# Antibody Fv replacements against an Elizabethkingia HTH araC/xylS-type domain-containing protein

Target sequence (residues cited without a prefix): MSKTSGLNKYKLKKGFKQLYGMSMTSYLQNLRMSKAKELLQDTDKTISEIAYELGFSHSQHFHRAFKMTFDTVPSVFKKNDR

Starting Fv (heavy chain H: and light chain L:, each numbered sequentially): VH: QVQLQQSGPELVRPGASVKMSCKASGYTFTDYSMHWVKQRPGQALEWIGMIFPDDGYTTLNQKFRGKATLNVDKSSNTAYMQLSSLTSEDSAVYYCARLFPFKSYWGQGTTLTVSS VL: DIQMTQSPASLSASVGETVTITCRASENINNWLTWYQQKQGKSPQLLVYNANSLAEGVPSRFSGSGSGTQFSLKINSLQPEDFGGYFCQHSFSRPRTFGGGTKLEVK

Predicted starting complex, target first:
Amino acid sequence: MSKTSGLNKYKLKKGFKQLYGMSMTSYLQNLRMSKAKELLQDTDKTISEIAYELGFSHSQHFHRAFKMTFDTVPSVFKKNDR
Amino acid sequence: QVQLQQSGPELVRPGASVKMSCKASGYTFTDYSMHWVKQRPGQALEWIGMIFPDDGYTTLNQKFRGKATLNVDKSSNTAYMQLSSLTSEDSAVYYCARLFPFKSYWGQGTTLTVSS
Amino acid sequence: DIQMTQSPASLSASVGETVTITCRASENINNWLTWYQQKQGKSPQLLVYNANSLAEGVPSRFSGSGSGTQFSLKINSLQPEDFGGYFCQHSFSRPRTFGGGTKLEVK
Repeated sequence: MSKTSGLNKYKLKKGFKQLYGMSMTSYLQNLRMSKAKELLQDTDKTISEIAYELGFSHSQHFHRAFKMTFDTVPSVFKKNDR
Repeated sequence: QVQLQQSGPELVRPGASVKMSCKASGYTFTDYSMHWVKQRPGQALEWIGMIFPDDGYTTLNQKFRGKATLNVDKSSNTAYMQLSSLTSEDSAVYYCARLFPFKSYWGQGTTLTVSS
Repeated sequence: DIQMTQSPASLSASVGETVTITCRASENINNWLTWYQQKQGKSPQLLVYNANSLAEGVPSRFSGSGSGTQFSLKINSLQPEDFGGYFCQHSFSRPRTFGGGTKLEVK
């Protein structure tokens, strides 16, 4: 990885946090989890379908990320359970 | 109906440890994290930490590392918090709570008095 | 850790007045802000979740607003039962930090 490439990543991350008030990592995770919530509430897709649509390689990783974000399990957000 | 029933008041000496309990009913215990909150007189709430009952995963506020230990017993739907090396600063009401995402349910609180 | 700065720390008001309590987050927390009411000697009770959604059973004289780092709880036409403590809490990250609280007292 070149020195110039590393410096550009630093400037991008600093600029992003300055503009959005949060890290790029936090922003992306919140975006993925917010989309997960919408899909659970608005569609009949399975937990596995939602996980793969959002780029998780395993539904186990999706479940962990979801629980860490919302303090509950994905099934609580299903259309029937709200 | 969701209920969180906490153990009764505790009067303990400095340097001791105490273990308080929170029995949950009316919901699937393993579907929600259980949170613990400290409140000293003067009404500031402090988040101590949380535990997911399904696998025991915990997160503690750094302020309470080494002070608080969280556990659950899934067979009895009961969460526990142990506080160690007690000082007068630990005198407070301690709540268990099921928080987020849409509703909150709080126990009645356990009053801890640390008296020399 | 994200700090929640709540103001004012105390507030005196009369029945019928409108009051506003604010919380400021040290970092962007989107709309992941919760408001609680706590009457003396009692457990906290949920008022508002997701910054502006009223919890079930909460009177419409309560309203929450804001996003990002600035949030407000407004109580229109105060009733006798509204005096007590008010707290904000974020759930954007862990720790799930509370604001320092506001004591609303009868003038």

All structures and binding effects described here are predicted by computation, and none is measured in the laboratory.

## H:Y32F + L:F92M

Predicted binding is essentially unchanged, so the starting Fv remains the parent sequence. In CDR-H1, H:Phe32 lies against Thr72 and Val76 just as the tyrosine does, suggesting that the hydroxyl is dispensable. In CDR-L3, L:Met92 keeps the phenylalanine's contacts with Met22 and Asn30 but loses Ser26, while L:Arg96 gains a hydrogen bond to the Thr69 backbone.

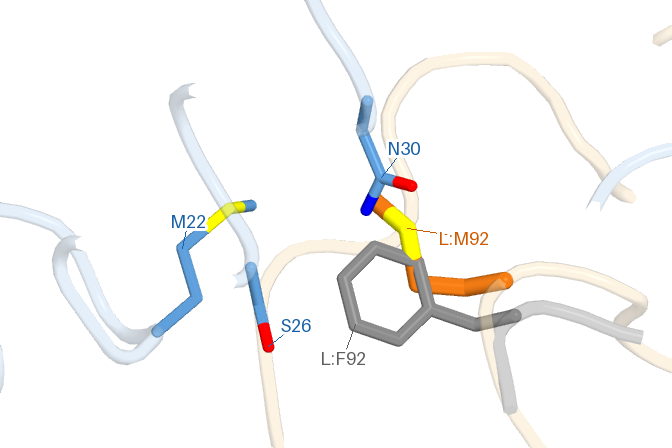
L:F92M beside Met22, Ser26 and Asn30, with the old side chain gray, the new one orange and target residues blue. In every panel, a dashed line is a polar contact in that particular model; a bond that most other predictions lack is treated as absent in the text.

## H:Y32L + H:P101V

This mutant is expected to be a much weaker binder, and it cannot be placed reliably on the target. In the parent sequence, H:Tyr32 and H:Pro101 both touch Thr72, and the proline also meets Phe77. Losing a flat aromatic face or the proline's restraint on CDR-H3 could be responsible.

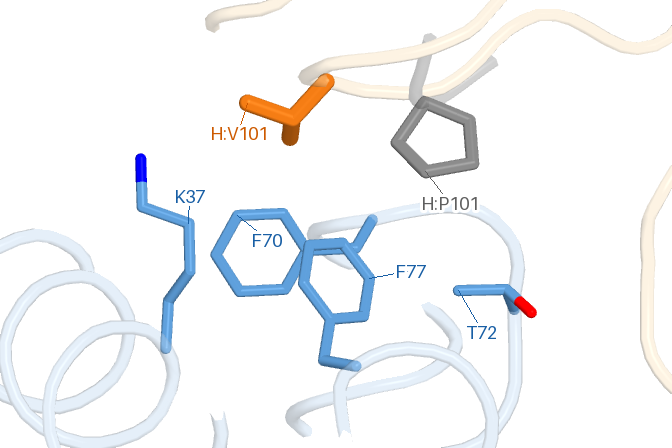
H:P101V with Lys37, Phe70, Thr72 and Phe77.

## L:S91D + L:F92V

The predicted effect is strongly negative, with no dependable binding geometry. L:Ser91 only grazes Thr69, and aspartate may put a poorly solvated charge there. Valine also offers less surface than L:Phe92 to Met22, Ser26 and Asn30.

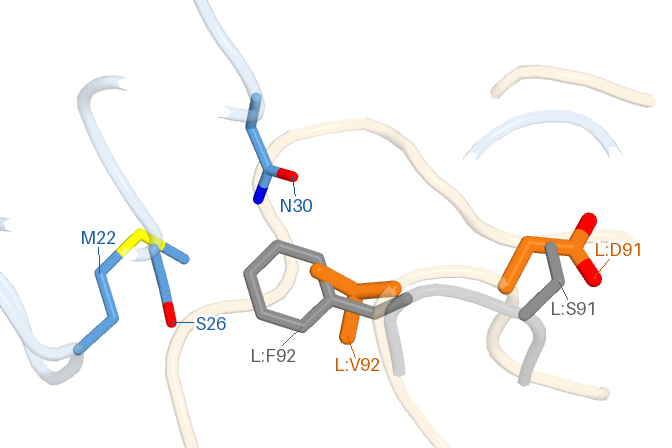
L:F92V and L:S91D with Met22, Ser26 and Asn30.

## H:D55T + H:Y57V + H:P101I + L:F92Y

These replacements are predicted to weaken binding greatly, leaving the arrangement of the complex uncertain. They remove the charge that pairs H:Asp55 with Lys67, the H:Tyr57 ring against Met68 and the proline beside Thr72 and Phe77, and they add a hydroxyl near Met22. The individual costs cannot be separated.

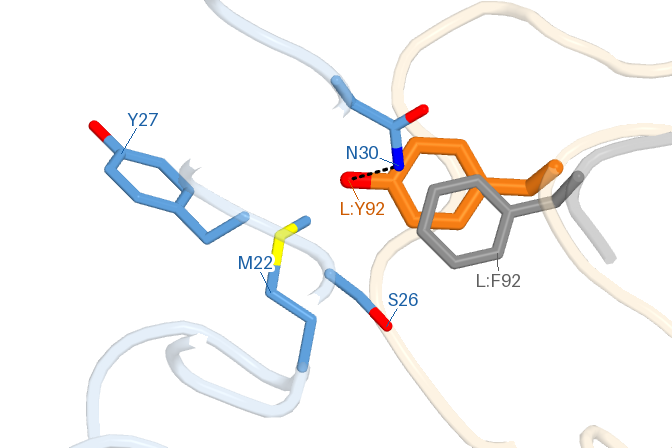
L:F92Y with Met22, Ser26, Tyr27 and Asn30.

## H:D31Y + H:Y32F

Predicted binding is improved, and this mutant becomes the parent sequence. H:Tyr31 retains the aspartate's backbone hydrogen bonds to Thr72 and Val73, and its ring extends the nonpolar contact from Val73 to Val76. H:Phe32 keeps Thr72 and Val76. Fuller coverage of the valines may explain the gain, though neither replacement is tested alone.

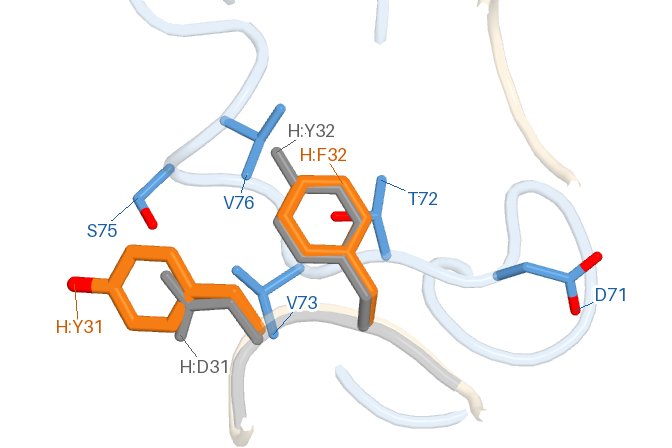
H:D31Y and H:Y32F with Asp71, Thr72, Val73, Ser75 and Val76.

## H:F52R + H:P101V + L:S91R + L:R94W

A much weaker binder is expected, and no trustworthy complex emerges. Arginine replaces H:Phe52, which rests against Lys67 and Asp71, and may be repelled by the lysine. The mutant also loses H:Pro101, adds bulk and charge near Thr69, and swaps L:Arg94, which touches Met68 and bonds to its backbone, for a rigid ring.

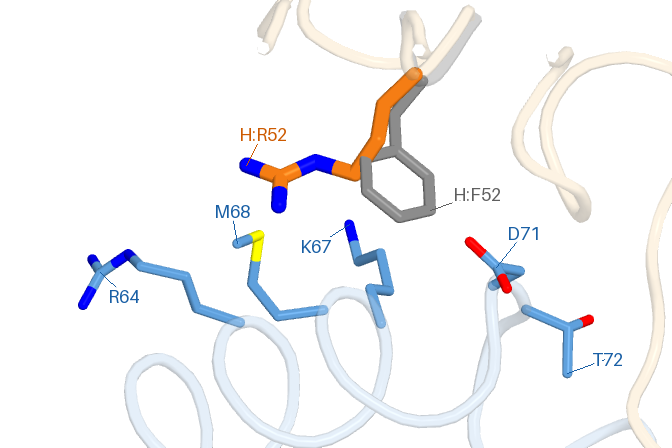
H:F52R with Arg64, Lys67, Met68, Asp71 and Thr72.

## H:S33L + H:F52D + H:F100L + L:S93E

The predicted effect is positive, and all four replacements enter the parent sequence. In CDR-H2, H:Asp52 forms salt bridges with Arg64 and Lys67, plausibly suiting this basic patch better than phenylalanine does. H:Leu33 gives up the serine's side-chain hydrogen bond to Asp71 but keeps the backbone one, and adds contact with Lys67 and Met68. H:Leu100 reaches Thr72 as well as Asp71, and L:Glu93 hydrogen-bonds to Ser26, where serine has no lasting contact.

Nearby, H:Thr30 gains a backbone hydrogen bond to Lys67, H:Met50 shifts from Asp71 to Met68, and H:Pro101 meets Phe70. H:Tyr31 and H:Phe32 lose Val76. The credit belongs to the set as a whole.

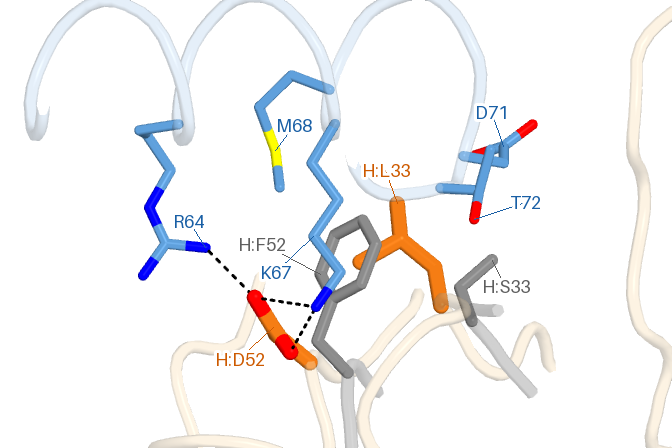
H:F52D and H:S33L with Arg64, Lys67, Met68, Asp71 and Thr72.

## H:Y57T + L:N28M + L:F92V + L:R94L

Predicted binding is sharply reduced. H:Thr57 loses the tyrosine's contacts with Arg64 and Met68, and the H:Asp52 salt bridge to Arg64 also goes. L:Met28 in CDR-L1 and L:Leu94 have nonpolar side chains, so they forfeit hydrogen bonds to the backbones of Tyr20 and Met68, respectively. L:Val92 only brushes Met22 and Asn30. These scattered losses probably add up.

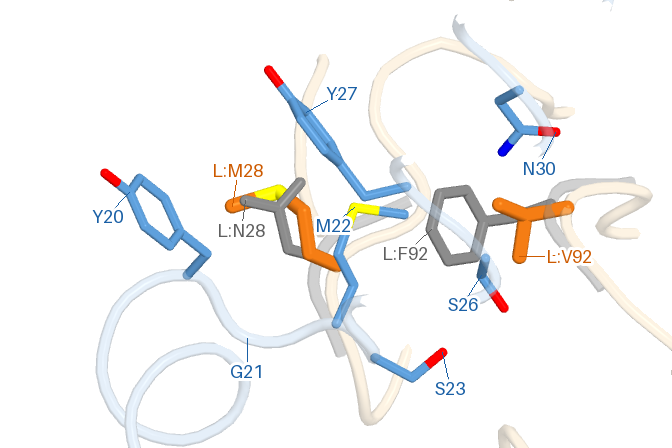
L:N28M and L:F92V with Tyr20, Gly21, Met22, Ser23, Ser26, Tyr27 and Asn30.

## H:Y57E + L:W32T

This pair is predicted to weaken binding. H:Glu57 hardly reaches Arg64 despite its complementary charge, and it leaves Met68. L:Thr32 loses the tryptophan's contacts with Asn30, Thr69 and Phe70. Smaller polar side chains appear unable to cover the surface these rings occupy.

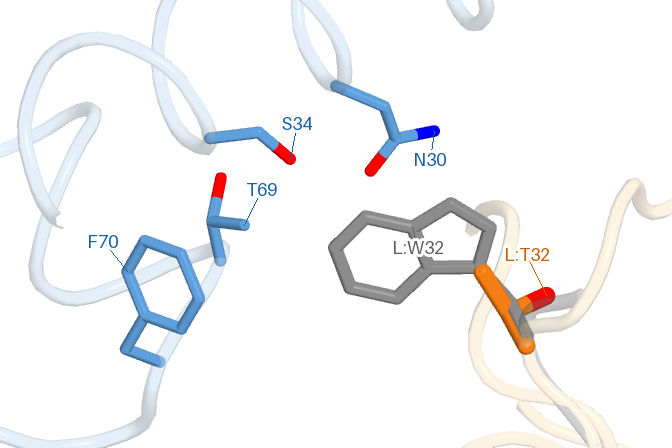
L:W32T with Asn30, Ser34, Thr69 and Phe70.

## H:T30S + H:F32Y

Predicted binding stays about the same, and the parent sequence is kept. H:Ser30 bonds to Lys67 through its backbone, as threonine does, and H:Tyr32 touches Thr72 like phenylalanine. The threonine's methyl and the ring's hydroxyl seem to matter little.

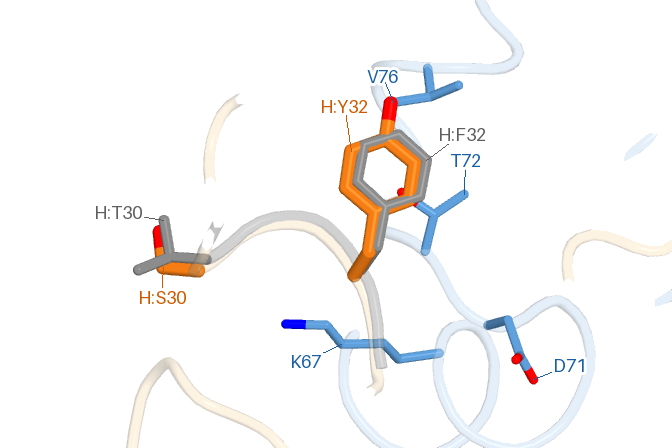
H:F32Y and H:T30S with Lys67, Asp71, Thr72 and Val76.

## H:L33T + H:D52N + H:L99F + L:N28K

The mutant is expected to be a weaker binder. Neutral H:Asn52 hydrogen-bonds to Lys67 but loses the salt bridges to it and Arg64, a likely cost. H:Thr33 trades Met68 contact for a hydrogen bond to Asp71, while L:Lys28 touches Tyr20 without the asparagine's bond to its backbone. H:Phe99, like leucine, scarcely meets Asp71.

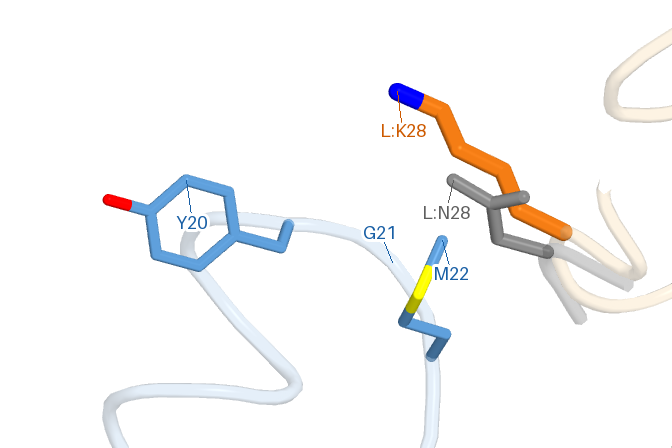
L:N28K with Tyr20, Gly21 and Met22.

## H:L33Y + H:Y57Q + H:F102L + L:N28I

Here the predicted effect is strongly negative. H:Tyr33 keeps the leucine's contacts, but H:Met50 loses Met68 and H:Leu100 loses Asp71 and Thr72, perhaps through crowding. H:Gln57 hydrogen-bonds to Arg64 yet no longer covers Met68. H:Leu102 touches Val76 instead of Phe77, giving up an aromatic pairing, and L:Ile28 lacks the bond to the Tyr20 backbone.

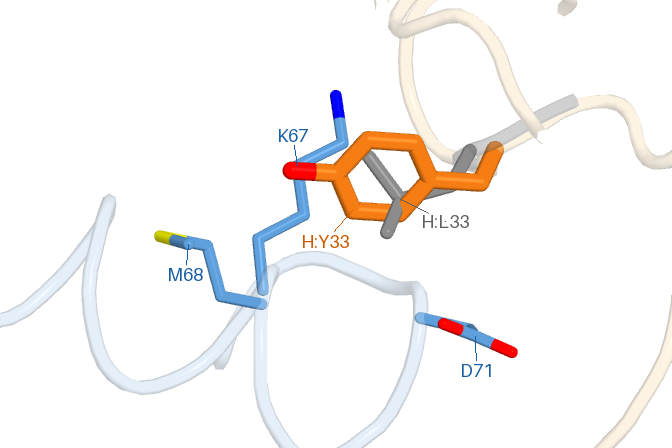
H:L33Y with Lys67, Met68 and Asp71.

## H:F32P + H:L99Y + H:L100I + L:N28H

Predicted binding is reduced. H:Pro32 still touches Thr72, but the backbone hydrogen bonds from H:Thr30 to Lys67 and from H:Tyr31 to Thr72 and Val73 disappear, suggesting that proline distorts CDR-H1. H:Tyr99 gains contact with Asp71 as H:Ile100 withdraws from the target. L:His28 does not reproduce the bond to Tyr20.

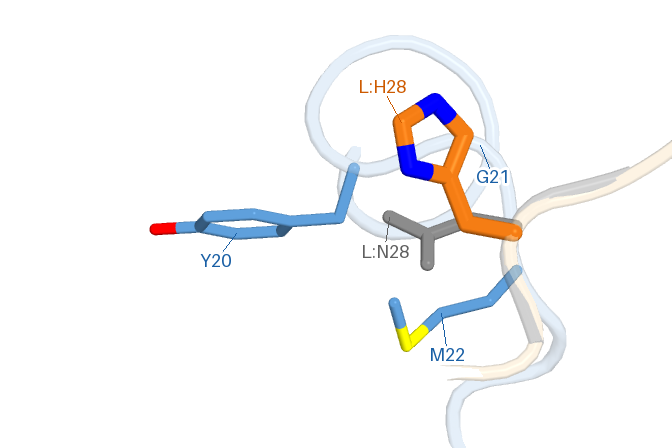
L:N28H with Tyr20, Gly21 and Met22.

## H:Y31D + L:N30S

These replacements leave predicted binding about unchanged, so the parent sequence stands. H:Asp31 preserves the backbone bonds and the Val73 contact, and the tyrosine it replaces no longer reaches Val76 anyway. L:Ser30, like asparagine, makes only glancing contact with Met22.

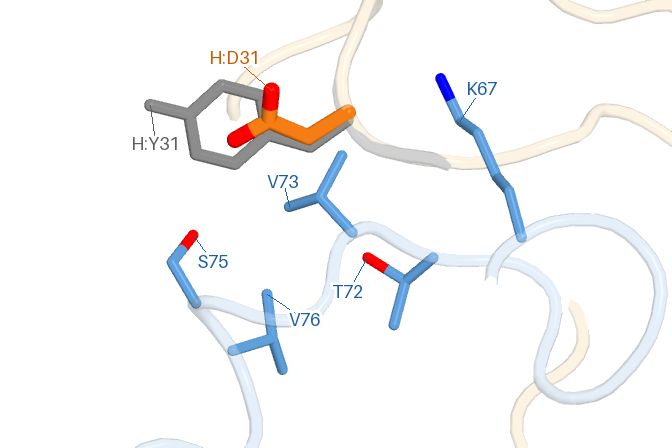
H:Y31D with Lys67, Thr72, Val73, Ser75 and Val76.

## H:F32Y + H:L99H + L:E27N + L:W32Y

The predicted effect is negative. L:Asn27 loses the glutamate's salt bridge to Lys17, and L:Tyr32 hydrogen-bonds to Asn30 but misses Thr69 and Phe70, which tryptophan spans. H:His99 gains Asp71 contact as H:Leu100 loses it, and H:Phe102 leaves Phe77. H:Tyr32 keeps Thr72 and is tolerated in an earlier mutant, so the other replacements are likelier causes.

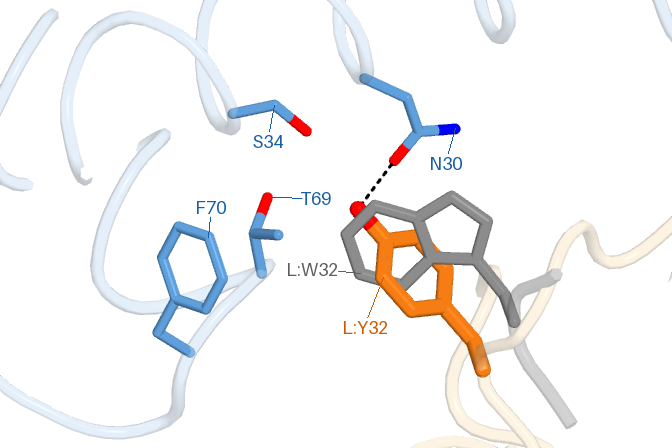
L:W32Y with Asn30, Ser34, Thr69 and Phe70.

## H:D54S + H:D55T + L:E93D + L:R96Y

This combination is predicted to weaken binding substantially. L:Tyr96 loses the arginine's salt bridge to Asp71. H:Thr55 loses the aspartate's bridge to Arg64, and H:Asp52 and H:Tyr57 also part from that residue. The shorter L:Asp93 no longer bonds to Ser26, while H:Ser54 remains marginal beside Lys67. Lost charge pairing on both chains is the probable explanation.

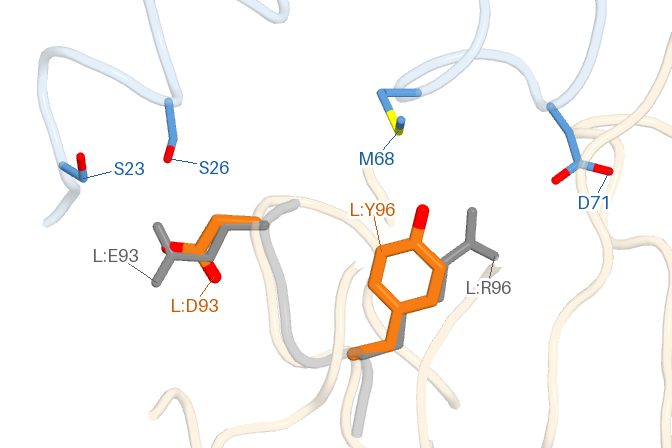
L:E93D and L:R96Y with Ser23, Ser26, Met68 and Asp71.

## H:Y31R + H:L100G + L:N30D + L:F92V

Predicted binding is roughly unchanged, and the mutant is not carried forward. H:Arg31 keeps the backbone bonds and adds a hydrogen bond to Ser75, and L:Asp30 settles against Met22. H:Gly100 gives up most of the leucine's contact, while L:Val92 retains Met22 and the backbone bond to Asn30 but loses Ser26 and Tyr27. The gains may offset the losses, or bulk at H:100 and L:92 may be unnecessary.

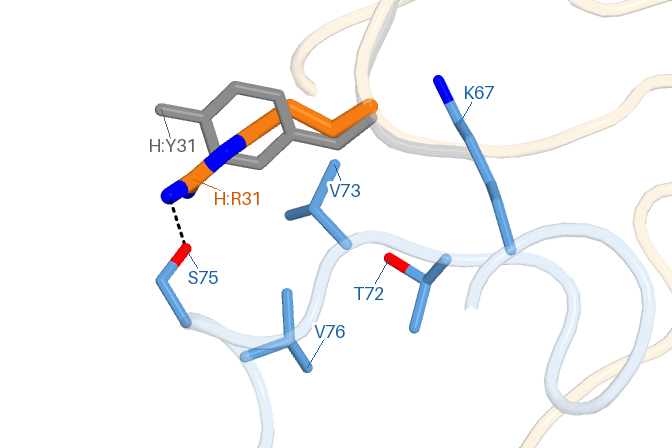
H:Y31R with Lys67, Thr72, Val73, Ser75 and Val76.

## Final sequence and target preferences

The best design carries H:D31Y + H:Y32F + H:S33L + H:F52D + H:F100L + L:S93E. It is expected to be a stronger binder than the starting Fv, and its interface is modelled with confidence.

Final Fv: VH: QVQLQQSGPELVRPGASVKMSCKASGYTFTYFLMHWVKQRPGQALEWIGMIDPDDGYTTLNQKFRGKATLNVDKSSNTAYMQLSSLTSEDSAVYYCARLLPFKSYWGQGTTLTVSS VL: DIQMTQSPASLSASVGETVTITCRASENINNWLTWYQQKQGKSPQLLVYNANSLAEGVPSRFSGSGSGTQFSLKINSLQPEDFGGYFCQHSFERPRTFGGGTKLEVK

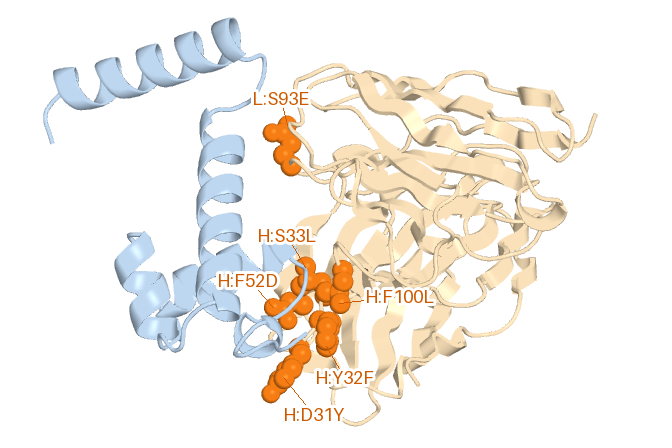
The whole final complex, with the target pale blue, the binder pale orange and side chains that differ from the start shown as orange spheres.

Because every mutant combines replacements, the preferences at single positions are inferences. The predictions favor complementary charges: aspartates at H:52 and H:55 facing the Arg64 and Lys67 patch, L:Arg96 facing Asp71, and L:Glu27 facing Lys17. They also favor broad rings, with H:Tyr57 over Arg64 and Met68, L:Trp32 across Asn30, Thr69 and Phe70, and H:Phe102 against Phe77. A medium-sized nonpolar side chain such as H:Leu33 fits beside Lys67 and Met68.

The target's exposed backbone calls for hydrogen-bonding partners: L:Asn28 at Tyr20 and Gly21, L:Arg94 at Met68, and the CDR-H1 main chain along Asp71 to Val73. L:Glu93 has the length to reach Ser26. Side-chain identity appears freer at H:30, H:31, H:100, L:30 and L:92, and either phenylalanine or tyrosine serves at H:32.

The predictions argue against removing the paired charges, shrinking H:Tyr57 or L:Trp32, replacing L:Asn28 or putting proline at H:32. Replacing H:Pro101 or placing a charge at L:91 is also best avoided, since no mutant that does so yields a reliable modelled complex.